# Editing an antibody Fv against segregation and condensation protein B

A glutamate on one helix of the target faces a cluster of arginine and lysine side chains drawn from both antibody chains. The target is segregation and condensation protein B from Bacilli, and the binder is an antibody Fv. Every structure and binding outcome here is computed, not measured.

Target sequence: MFEVDGVSYTLKFNKQKLKTIELTANTSVVGEITKNNGILRYSLIEQLFSFGLVEEKTNEAVKQKKALELFEGVVEENGLISLNMAIIEKLQDDLGFMFR

Starting design: VH: QVQLVQSGAEVKKPGSSVKVSCKASGGTFDSYRVHWVRQAPGQGLEWMGIINPLARMYYYNQRFKGRVTITADESTSTAYMELSSLRSEDTAVYYCARRTPDDDTNSYQDVWGQGTLVTVSS VL: DIVMTQTPLSLSVTPGQPASISCRSSQSPGPNKIGSSPHWYLQKPGQSPQLLIYEISKRASGVPDRFSGSGSGTDFTLKISRVEAEDVGVYYCMQKVNLARTFGQGTKLEIK

Structure prediction before any mutation:
Amino acid sequence: MFEVDGVSYTLKFNKQKLKTIELTANTSVVGEITKNNGILRYSLIEQLFSFGLVEEKTNEAVKQKKALELFEGVVEENGLISLNMAIIEKLQDDLGFMFR
Amino acid sequence: QVQLVQSGAEVKKPGSSVKVSCKASGGTFDSYRVHWVRQAPGQGLEWMGIINPLARMYYYNQRFKGRVTITADESTSTAYMELSSLRSEDTAVYYCARRTPDDDTNSYQDVWGQGTLVTVSS
Amino acid sequence: DIVMTQTPLSLSVTPGQPASISCRSSQSPGPNKIGSSPHWYLQKPGQSPQLLIYEISKRASGVPDRFSGSGSGTDFTLKISRVEAEDVGVYYCMQKVNLARTFGQGTKLEIK
């Protein structure tokens, strides 16, 4: 979760979003996590962020253009490694079946 | 359900190190994140750090200034916390914990180990 | 660093009466900073802590509905609508800012 201009945002993942992300990226998300000690390539972090991003109060998806603008701000403020770890934590929390 | 079973109590001298184990049992191997939290006698909870074995990533509370090391052994479903250069103020109960998603209710719960008392005295 | 301050530090409640515990963070994390809204934990006497509420108001699995959480900004509250004998213990709030987690100092709940 983070806030910009009084609006709170969070990441929410589900099976449908996972399917869409994997088709778009042409790769397995779990496979990428295990391949390189959990360090995801920049483009996959961006896709996970943009497809997962919702406004916290409404739970409505954020349009891709806006999500990419927010991504840049979040990466600049926190660093890519911090965002990478936060995304993996959210994937584990929301999609527990992938990690059993 | 998965249970976290910690190693037994230890008595240590100042300047030495301690390594506490936290074994997951009663379930399948689990690559979920493991937190370490300590509690000095009569005091509140203090977060020490986290390891994510799936991602092989870790992060430590900087108040320990590099004295803490958290590791995991996937083959034995065991996490470890090692605290070096022990001082008397490190006397505490040390807990491991992890989150367990409940897909049926779209909610979470934590599983905590029973705690390990580490006493540091000269 | 963010400091989480709980009030009261202790309270005594007659069984069946409501209880309320406040948690205040010393500052908001600032724009774009990754974090989470406060969680609430209970540590019963002689036991390990347990999760009650996550992300301000969401009850953890198996937690009775007499527990509720609310708040926004820097001010958060845990409420117990009807205190039972099993609710005795120390309550902690916790906030994640970036990767770091910080607990409040705790609130001891006792039965009169």

Binder residues carry H: for the heavy chain or L: for the light chain, and target residues have no prefix. Numbering runs sequentially along each chain, without an antibody numbering scheme.

That glutamate is Glu89. In the starting model it forms salt bridges with L:Lys96 and L:Arg101, while H:Arg33 hydrogen-bonds to its backbone. CDR-L1 lies against the target's N-terminus and the stretch from Gly73 to Asn78, and CDR-H2 reaches Ile33, Met85 and Phe99.

## Round 1

The edit is L:Ile34→Met in CDR-L1, where isoleucine rests against Asn78 and hydrogen-bonds to it through the backbone. The call for this edit is that predicted binding is flat.

Methionine keeps both interactions and reaches Val74, Ser82, Leu83 and Ala86. The cost of ordering a flexible side chain may cancel the wider contact. Isoleucine stays.

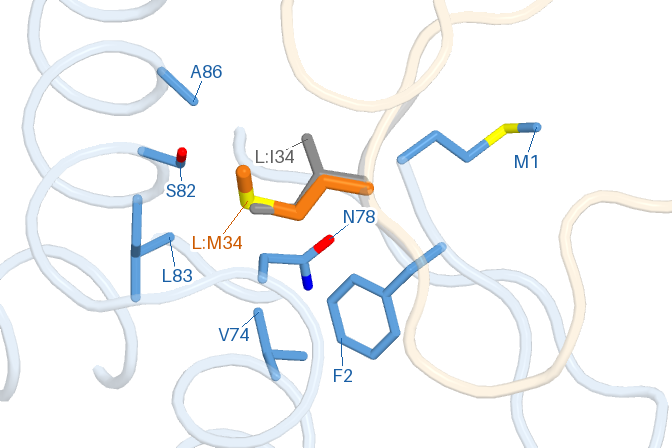
L:Ile34→Met, with the old side chain in gray, the new one in orange and target residues, including Val74, Asn78 and Leu83, in blue. Dashes in these pictures mark polar contacts in a single prediction; a bond that most other predictions lack is treated as absent in the text.

## Round 2

The edits are H:Leu54→Val + L:Pro31→Tyr + L:Asn32→Phe. The leucine, in CDR-H2, touches Ile33 and Phe99. The proline grazes Glu3 and Glu77, and the asparagine lies against Gly73, Val74 and Glu77. Set beside the best design so far, the variant is predicted to bind more weakly.

L:Phe32 adds Phe2, Val4 and Leu70, and L:Tyr31 meets Val4. However, the shorter H:Val54 loses Ile33, and H:Tyr32 leaves Gln92. Heavy-chain losses may outweigh light-chain gains, though no edit is isolated. None is kept.

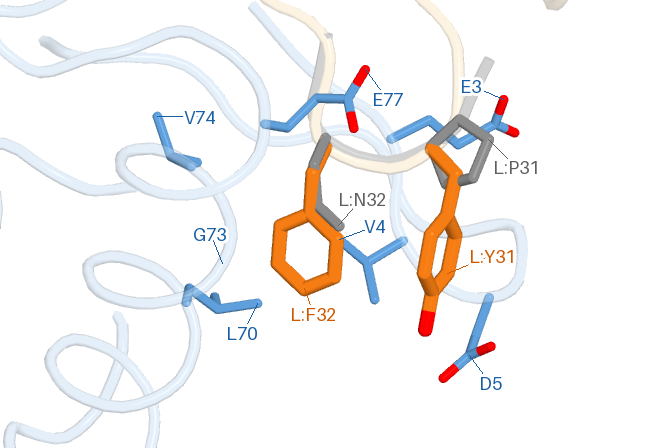
L:Asn32→Phe and L:Pro31→Tyr with the target's Val4, Leu70, Val74 and Glu77.

## Round 3

This round combines H:Arg33→Leu + H:Asp103→Thr + L:Leu99→Val. The arginine, in CDR-H1, hydrogen-bonds to Gln92 and the Glu89 backbone and pairs with Asp93. The aspartate skims Gly96, Phe97 and Arg100, and L:Leu99 touches Met85. When these edits are introduced, the modelled complex is weaker.

H:Leu33 still touches Glu89 but cannot replace the arginine's polar bonds, which is the likeliest cost. H:Thr103 has no lasting contact, and L:Val99 retains Met85. The set is dropped.

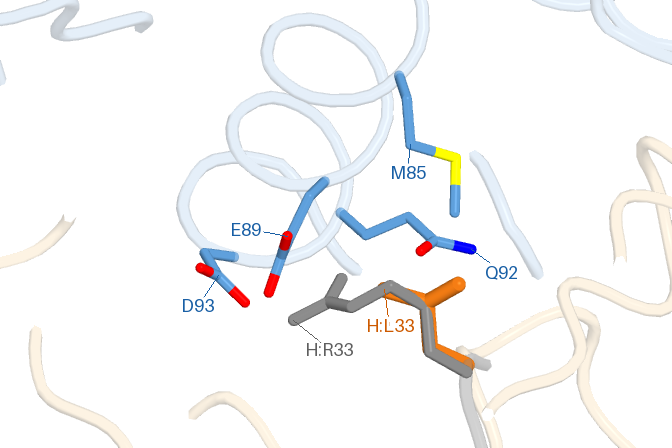
H:Arg33→Leu with the target's Met85, Glu89, Gln92 and Asp93.

## Round 4

Next comes H:Ile50→Lys + L:Pro31→Arg + L:Lys96→Asn. The isoleucine brushes Met85 and Glu89, the proline brushes Glu3 and Glu77, and the CDR-L3 lysine pairs with Glu89. Against the target, the variant is predicted to perform worse than the best design so far.

New salt bridges join H:Lys50 and H:Arg33 to Glu89, and L:Arg31 to Asp5. Meanwhile L:Asn96 disengages and H:Tyr32 loses Gln92. Where a charge sits may matter more than simply adding ion pairs. The starting design stands.

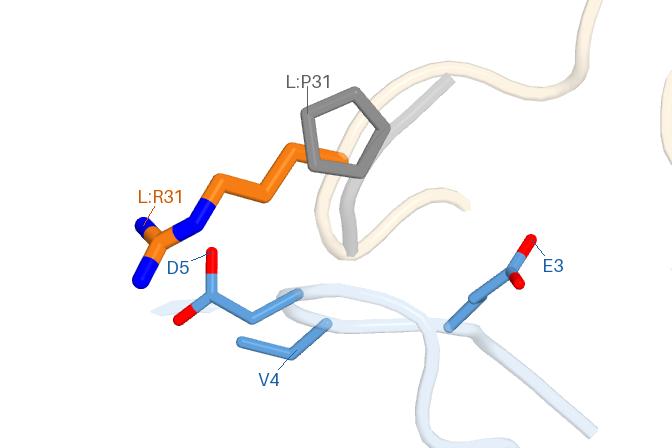
L:Pro31→Arg with the target's Glu3, Val4 and Asp5.

## Round 5

The edits are H:Leu54→Asp + H:Arg56→Asn + L:Arg101→Ser. The leucine contacts Ile33 and Phe99, H:Arg56 leans on Asn37, and L:Arg101 pairs with Glu89. With this set included, the binder is expected to fall far below the best design so far.

The variant cannot be placed reliably on the target, so its contacts are unknown. Putting a carboxylate by a hydrophobic patch and removing a partner of Glu89 are both plausible causes. The edits are discarded.

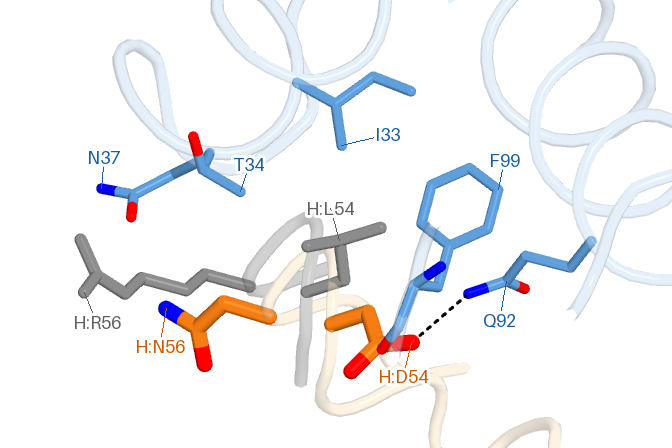
H:Leu54→Asp and H:Arg56→Asn with the target's Ile33, Asn37 and Phe99.

## Round 6

The edit is L:Asn32→Tyr. The asparagine touches Gly73, Val74 and Glu77, while its backbone hydrogen-bonds to Glu3 and Asn78. The binder carrying this edit outperforms the best design so far in predicted binding.

Tyrosine preserves those interactions and extends to Val4 and Leu70. Covering this nonpolar surface probably outweighs the heavy chain's loss of Ile39 and of hydrogen bonds to the Glu89 and Gln92 backbones. Phenylalanine has similar reach in round 2, where the accompanying edits may mask a benefit. L:Tyr32 is carried forward.

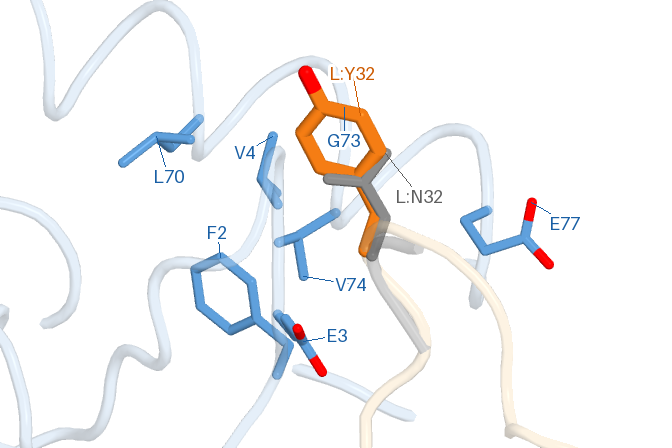
L:Asn32→Tyr with the target's Val4, Leu70, Gly73, Val74 and Glu77.

## Round 7

H:Ser31→Thr alters a CDR-H1 serine that touches Phe99 and hydrogen-bonds to its backbone. The call here is that computed binding is level.

Threonine does the same and adds a hydrogen bond from its own backbone to Gln92. Either small hydroxyl side chain appears to serve, and serine stays.

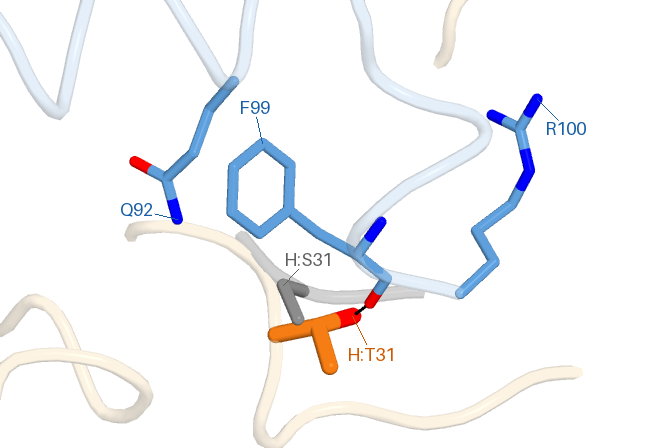
H:Ser31→Thr with the target's Gln92, Phe99 and Arg100.

## Round 8

This round combines H:Met57→Phe + L:Tyr32→Leu + L:Ile34→Asn. In the current model the methionine touches Gly38 and Met85, the tyrosine covers the Val4 and Leu70 patch, and the isoleucine meets Val74, Asn78 and Leu83. Compared with the best design so far, the variant is predicted to bind far more weakly.

H:Phe57 loses Gly38, and L:Leu32 gains Phe2 but loses Leu70. L:Asn34 gives up the isoleucine's packing and hydrogen-bonds to the Met1 backbone. Thinner hydrophobic cover from CDR-L1 may explain much of the drop. Nothing is kept.

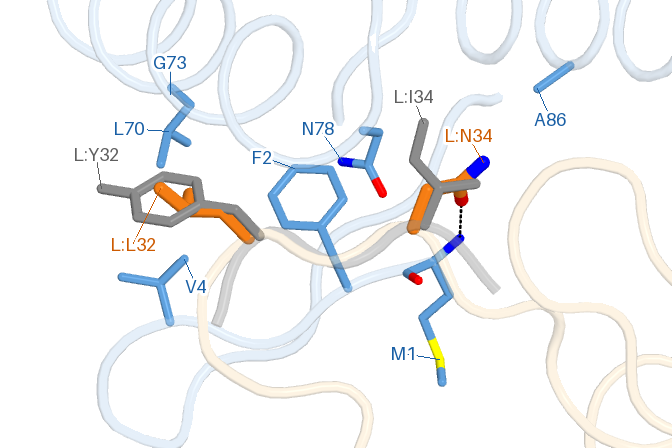
L:Tyr32→Leu and L:Ile34→Asn with the target's Met1, Val4, Leu70 and Asn78.

## Round 9

H:Tyr59→Arg replaces a CDR-H2 tyrosine that just reaches Met85. When it is introduced, the modelled complex is about as tight as before.

Arginine finds no stable partner, and H:Tyr108 loses its hydrogen bond to the Asp93 backbone. The edited position seems peripheral in this design, and tyrosine remains.

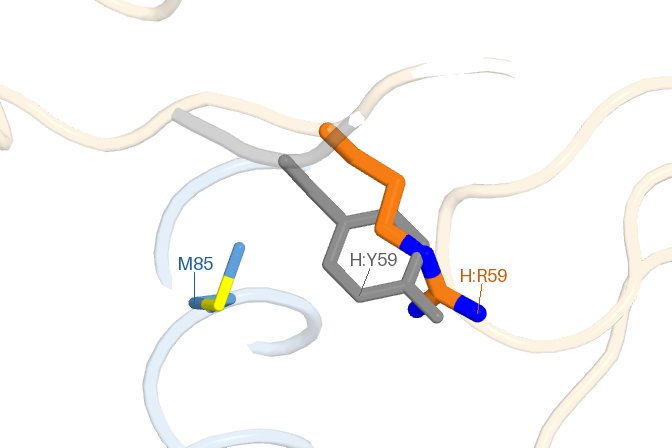
H:Tyr59→Arg with the target's Met85.

## Round 10

The edits are H:Phe29→Tyr + H:Ser31→Tyr + L:Tyr32→Arg. The phenylalanine has no lasting target contact, the serine holds Phe99, and L:Tyr32 reaches Val4 and Leu70. Against the target, the variant does worse in the prediction than the best design so far.

L:Arg32 keeps the backbone bonds but loses Val4 and Leu70, and it forms no salt bridge with neighbouring Glu77. H:Tyr31 trades Phe99 for a backbone bond to Gln92, and H:Tyr29 only grazes Arg100. Either lost patch could account for the decline. The set is dropped.

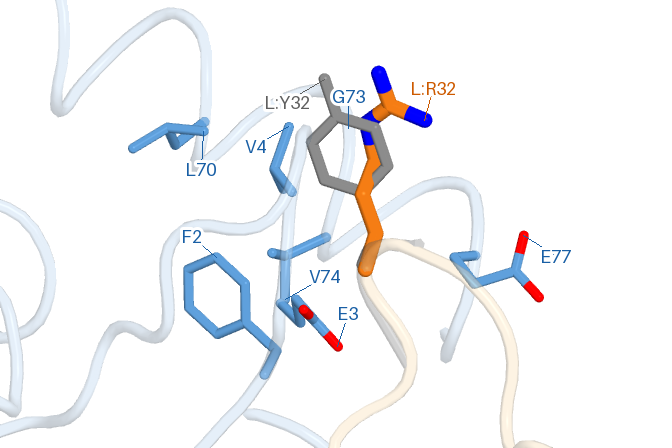
L:Tyr32→Arg with the target's Val4, Leu70, Val74 and Glu77.

## Round 11

L:Gly35→Asn adds a side chain where the binder's backbone hydrogen-bonds to that of Met1. With this edit included, the binder is expected to track the best design so far closely.

Asparagine keeps the bond, adds another and rests against Met1. Chain ends are often mobile, so extra contact there may be worth little. Glycine stays.

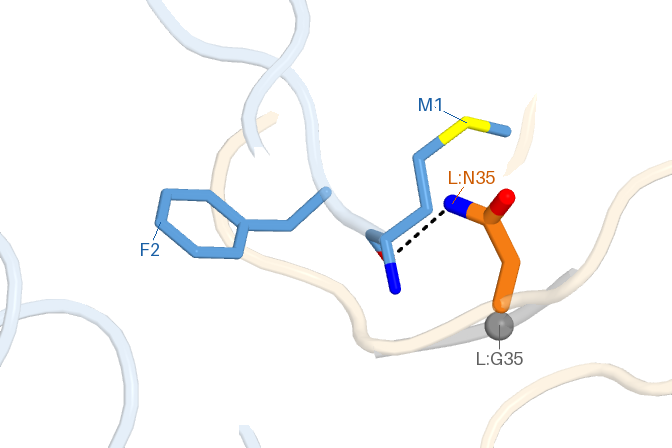
L:Gly35→Asn with the target's Met1 and Phe2.

## Round 12

H:Asp30→Glu lengthens a CDR-H1 side chain that skims Phe99. The binder carrying it roughly matches the best design so far in predicted binding.

Glutamate touches Arg100 without forming a salt bridge, and the bond from H:Tyr108 to the Asp93 backbone is lost. Contact with the last target residue probably offers little, and aspartate is retained.

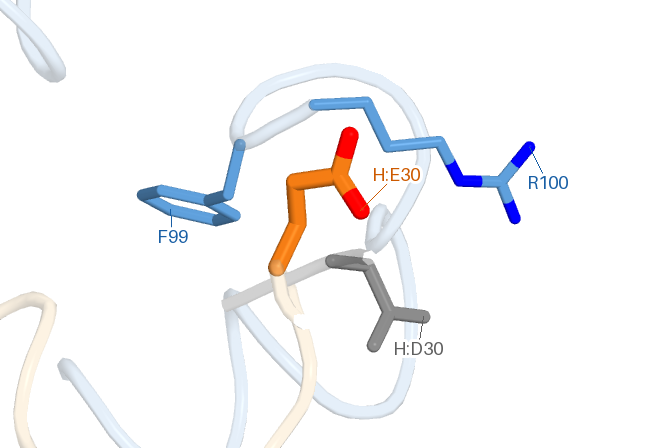
H:Asp30→Glu with the target's Phe99 and Arg100.

## Round 13

H:Tyr59→Leu changes the tyrosine at the fringe of Met85. The call is that predicted binding is essentially unchanged.

Leucine makes no persistent contact. Elsewhere L:Ile34 gains Ala86 and H:Tyr108 loses its bond to the Asp93 backbone. With both charged and aliphatic replacements tolerated, this position appears to contribute little at this stage. The edit is not kept.

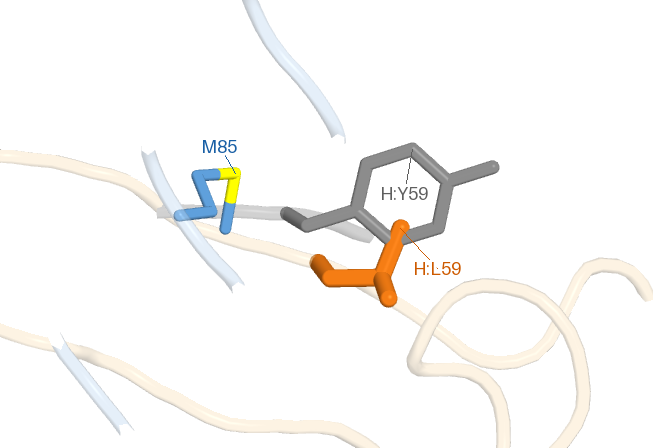
H:Tyr59→Leu with the target's Met85.

## Round 14

The edit is H:Leu54→Phe. In the current model, the leucine touches only Phe99. Set beside the best design so far, the variant is predicted to bind more tightly.

Phenylalanine spans Val30, Ile33, Thr34 and Phe99, and the adjacent H:Ala55 gains a backbone-to-backbone hydrogen bond with Gly38. The larger ring seems to fill a mostly hydrophobic patch that leucine only partly covers. That reading also fits the weaker predictions for the sets containing valine or aspartate here. H:Phe54 is carried forward.

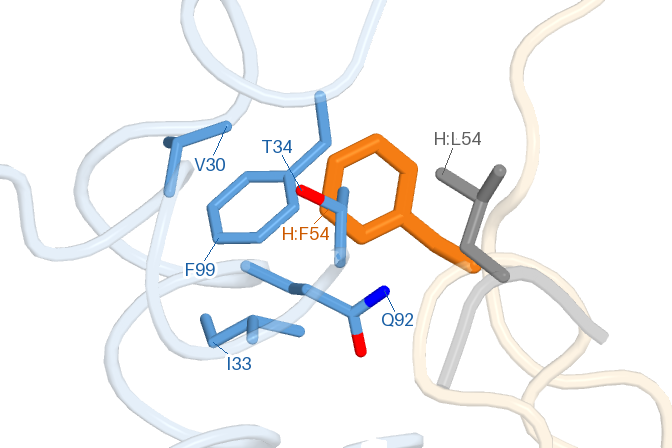
H:Leu54→Phe with the target's Val30, Ile33, Thr34 and Phe99.

## Round 15

H:Asp30→Gln removes the charge from a residue that now rests against Arg100. When it is introduced, the computed strength of the complex is about the same.

Glutamine lets go of Arg100 at no evident cost, which again suggests that this contact matters little. Aspartate stays.

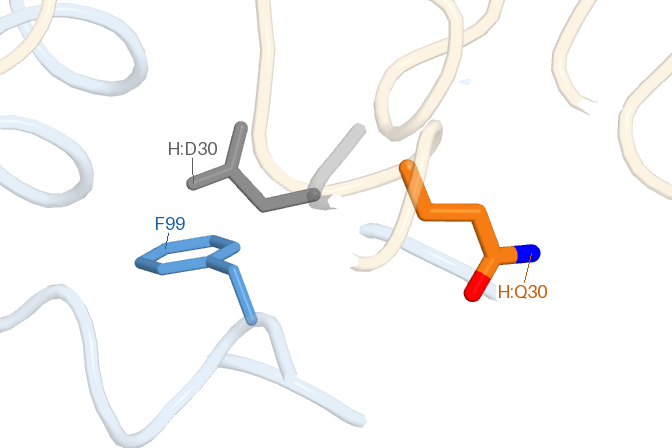
H:Asp30→Gln near the target's Phe99, with the old binder laid onto the new pose.

## Round 16

This round combines H:Asn52→Leu + H:Ser107→Arg + L:Gly30→Lys. The CDR-H2 asparagine hydrogen-bonds to Gln92, the CDR-H3 serine has no stable contact, and the CDR-L1 glycine grazes Glu3. Against the target, the variant is predicted to perform better than the best design so far.

H:Leu52 exchanges the hydrogen bond for packing against Met85, Ile88 and Glu89. L:Lys30 forms a salt bridge with Glu77, while H:Arg107 finds no steady partner. In addition, H:Tyr32 bonds to Asp93, H:Arg33 pairs with Glu89, and H:Tyr59 settles against Met85. Nonpolar burial and charge pairing may both help, but their shares cannot be separated. All three edits are carried forward.

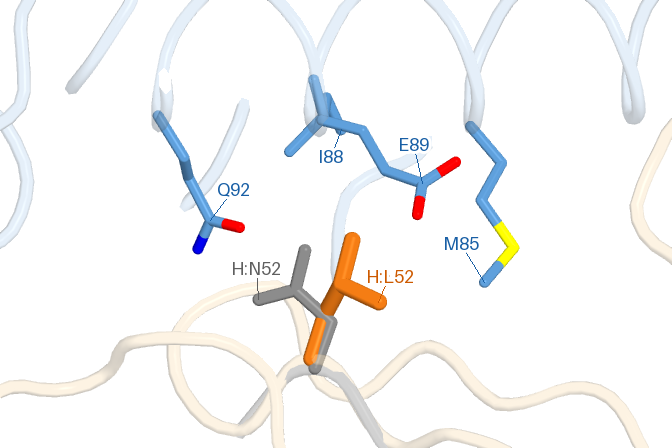
H:Asn52→Leu with the target's Met85, Ile88, Glu89 and Gln92.

## Round 17

The edits are H:Tyr59→Ile + H:Tyr108→Asn + L:Arg101→Lys. H:Tyr59 touches Met85, H:Tyr108 lies against Asp93 and bonds to its backbone, and the arginine pairs with Glu89. With these included, the binder is expected to underperform the best design so far.

H:Ile59 keeps Met85, but H:Asn108 and L:Lys101 both disengage. H:Leu52 also loses Met85, and H:Phe54 loses Ile33. The shorter side chains may lack the necessary reach, even though lysine preserves the charge. The set is discarded.

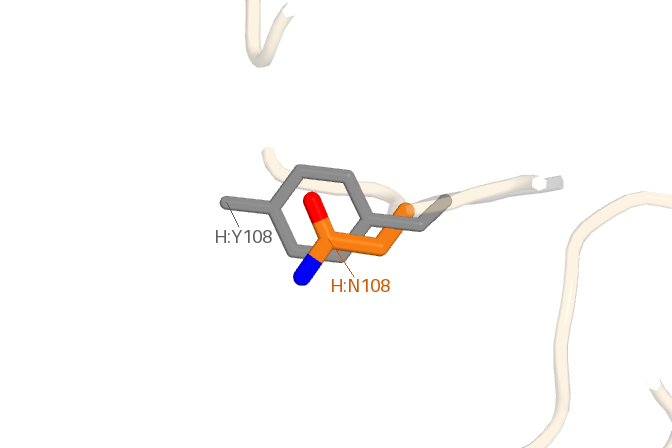
H:Tyr108→Asn, with the old binder laid onto the new pose and no target residue close enough to be drawn.

## Round 18

This round combines H:Arg33→Leu + H:Phe54→Ile + L:Asn98→Val. The arginine engages Glu89, Gln92 and Asp93, the phenylalanine covers Val30, Ile33, Thr34 and Phe99, and the asparagine hydrogen-bonds to Ser82. The binder carrying these edits falls short of the best design so far in predicted binding.

H:Leu33 and L:Val98 touch the target but make no polar bonds, and H:Ile54 loses Val30 and Ile33. H:Tyr32 also loses its hydrogen bonds. New contacts from H:Tyr108 to Asp94 and from L:Leu99 to Glu89 apparently do not compensate. This agrees with rounds 3 and 14, without isolating a cause. None of the edits is kept.

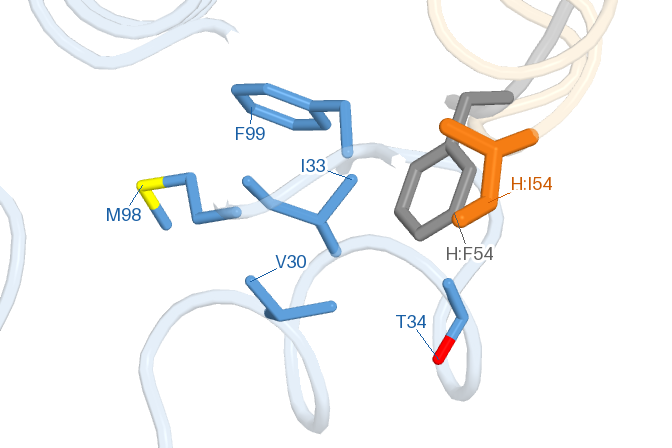
H:Phe54→Ile with the target's Val30, Ile33, Thr34 and Phe99.

## The resulting design

The best design overall comes from round 16 and is predicted to bind far better than the start. It carries H:Asn52→Leu + H:Leu54→Phe + H:Ser107→Arg + L:Gly30→Lys + L:Asn32→Tyr.

Final design: VH: QVQLVQSGAEVKKPGSSVKVSCKASGGTFDSYRVHWVRQAPGQGLEWMGIILPFARMYYYNQRFKGRVTITADESTSTAYMELSSLRSEDTAVYYCARRTPDDDTNRYQDVWGQGTLVTVSS VL: DIVMTQTPLSLSVTPGQPASISCRSSQSPKPYKIGSSPHWYLQKPGQSPQLLIYEISKRASGVPDRFSGSGSGTDFTLKISRVEAEDVGVYYCMQKVNLARTFGQGTKLEIK

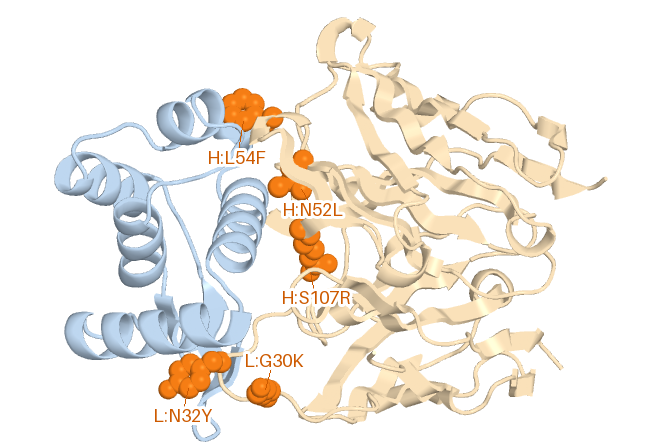
The whole final complex, with the target in pale blue, the binder in pale orange and the side chains that differ from the start as orange spheres.

## What this target wants from a binder

The predictions favor aromatic side chains on two largely nonpolar patches: L:Tyr32 against Val4, Leu70 and Val74, and H:Phe54 against Val30, Ile33 and Phe99. These preferences are the best supported, since each comes from a single edit. A hydrophobic H:Leu52 by Met85 and Ile88 and a positive L:Lys30 by Glu77 are also favored, though only as a set with H:Arg107.

Around the acidic Glu89 and Asp93, the predictions favor keeping the long, basic H:Arg33, L:Lys96 and L:Arg101, together with H:Tyr108. Every variant replacing one of them has weaker predicted binding, although always alongside other edits. With the same caveat, the predictions disfavor smaller or charged side chains in place of H:Phe54 or L:Tyr32, and a polar one in place of L:Ile34.

Single edits at H:Asp30, H:Ser31, H:Tyr59 and L:Gly35 change little, even when they add contacts. The predictions favor filling the hydrophobic patches while leaving the charged network around Glu89 intact.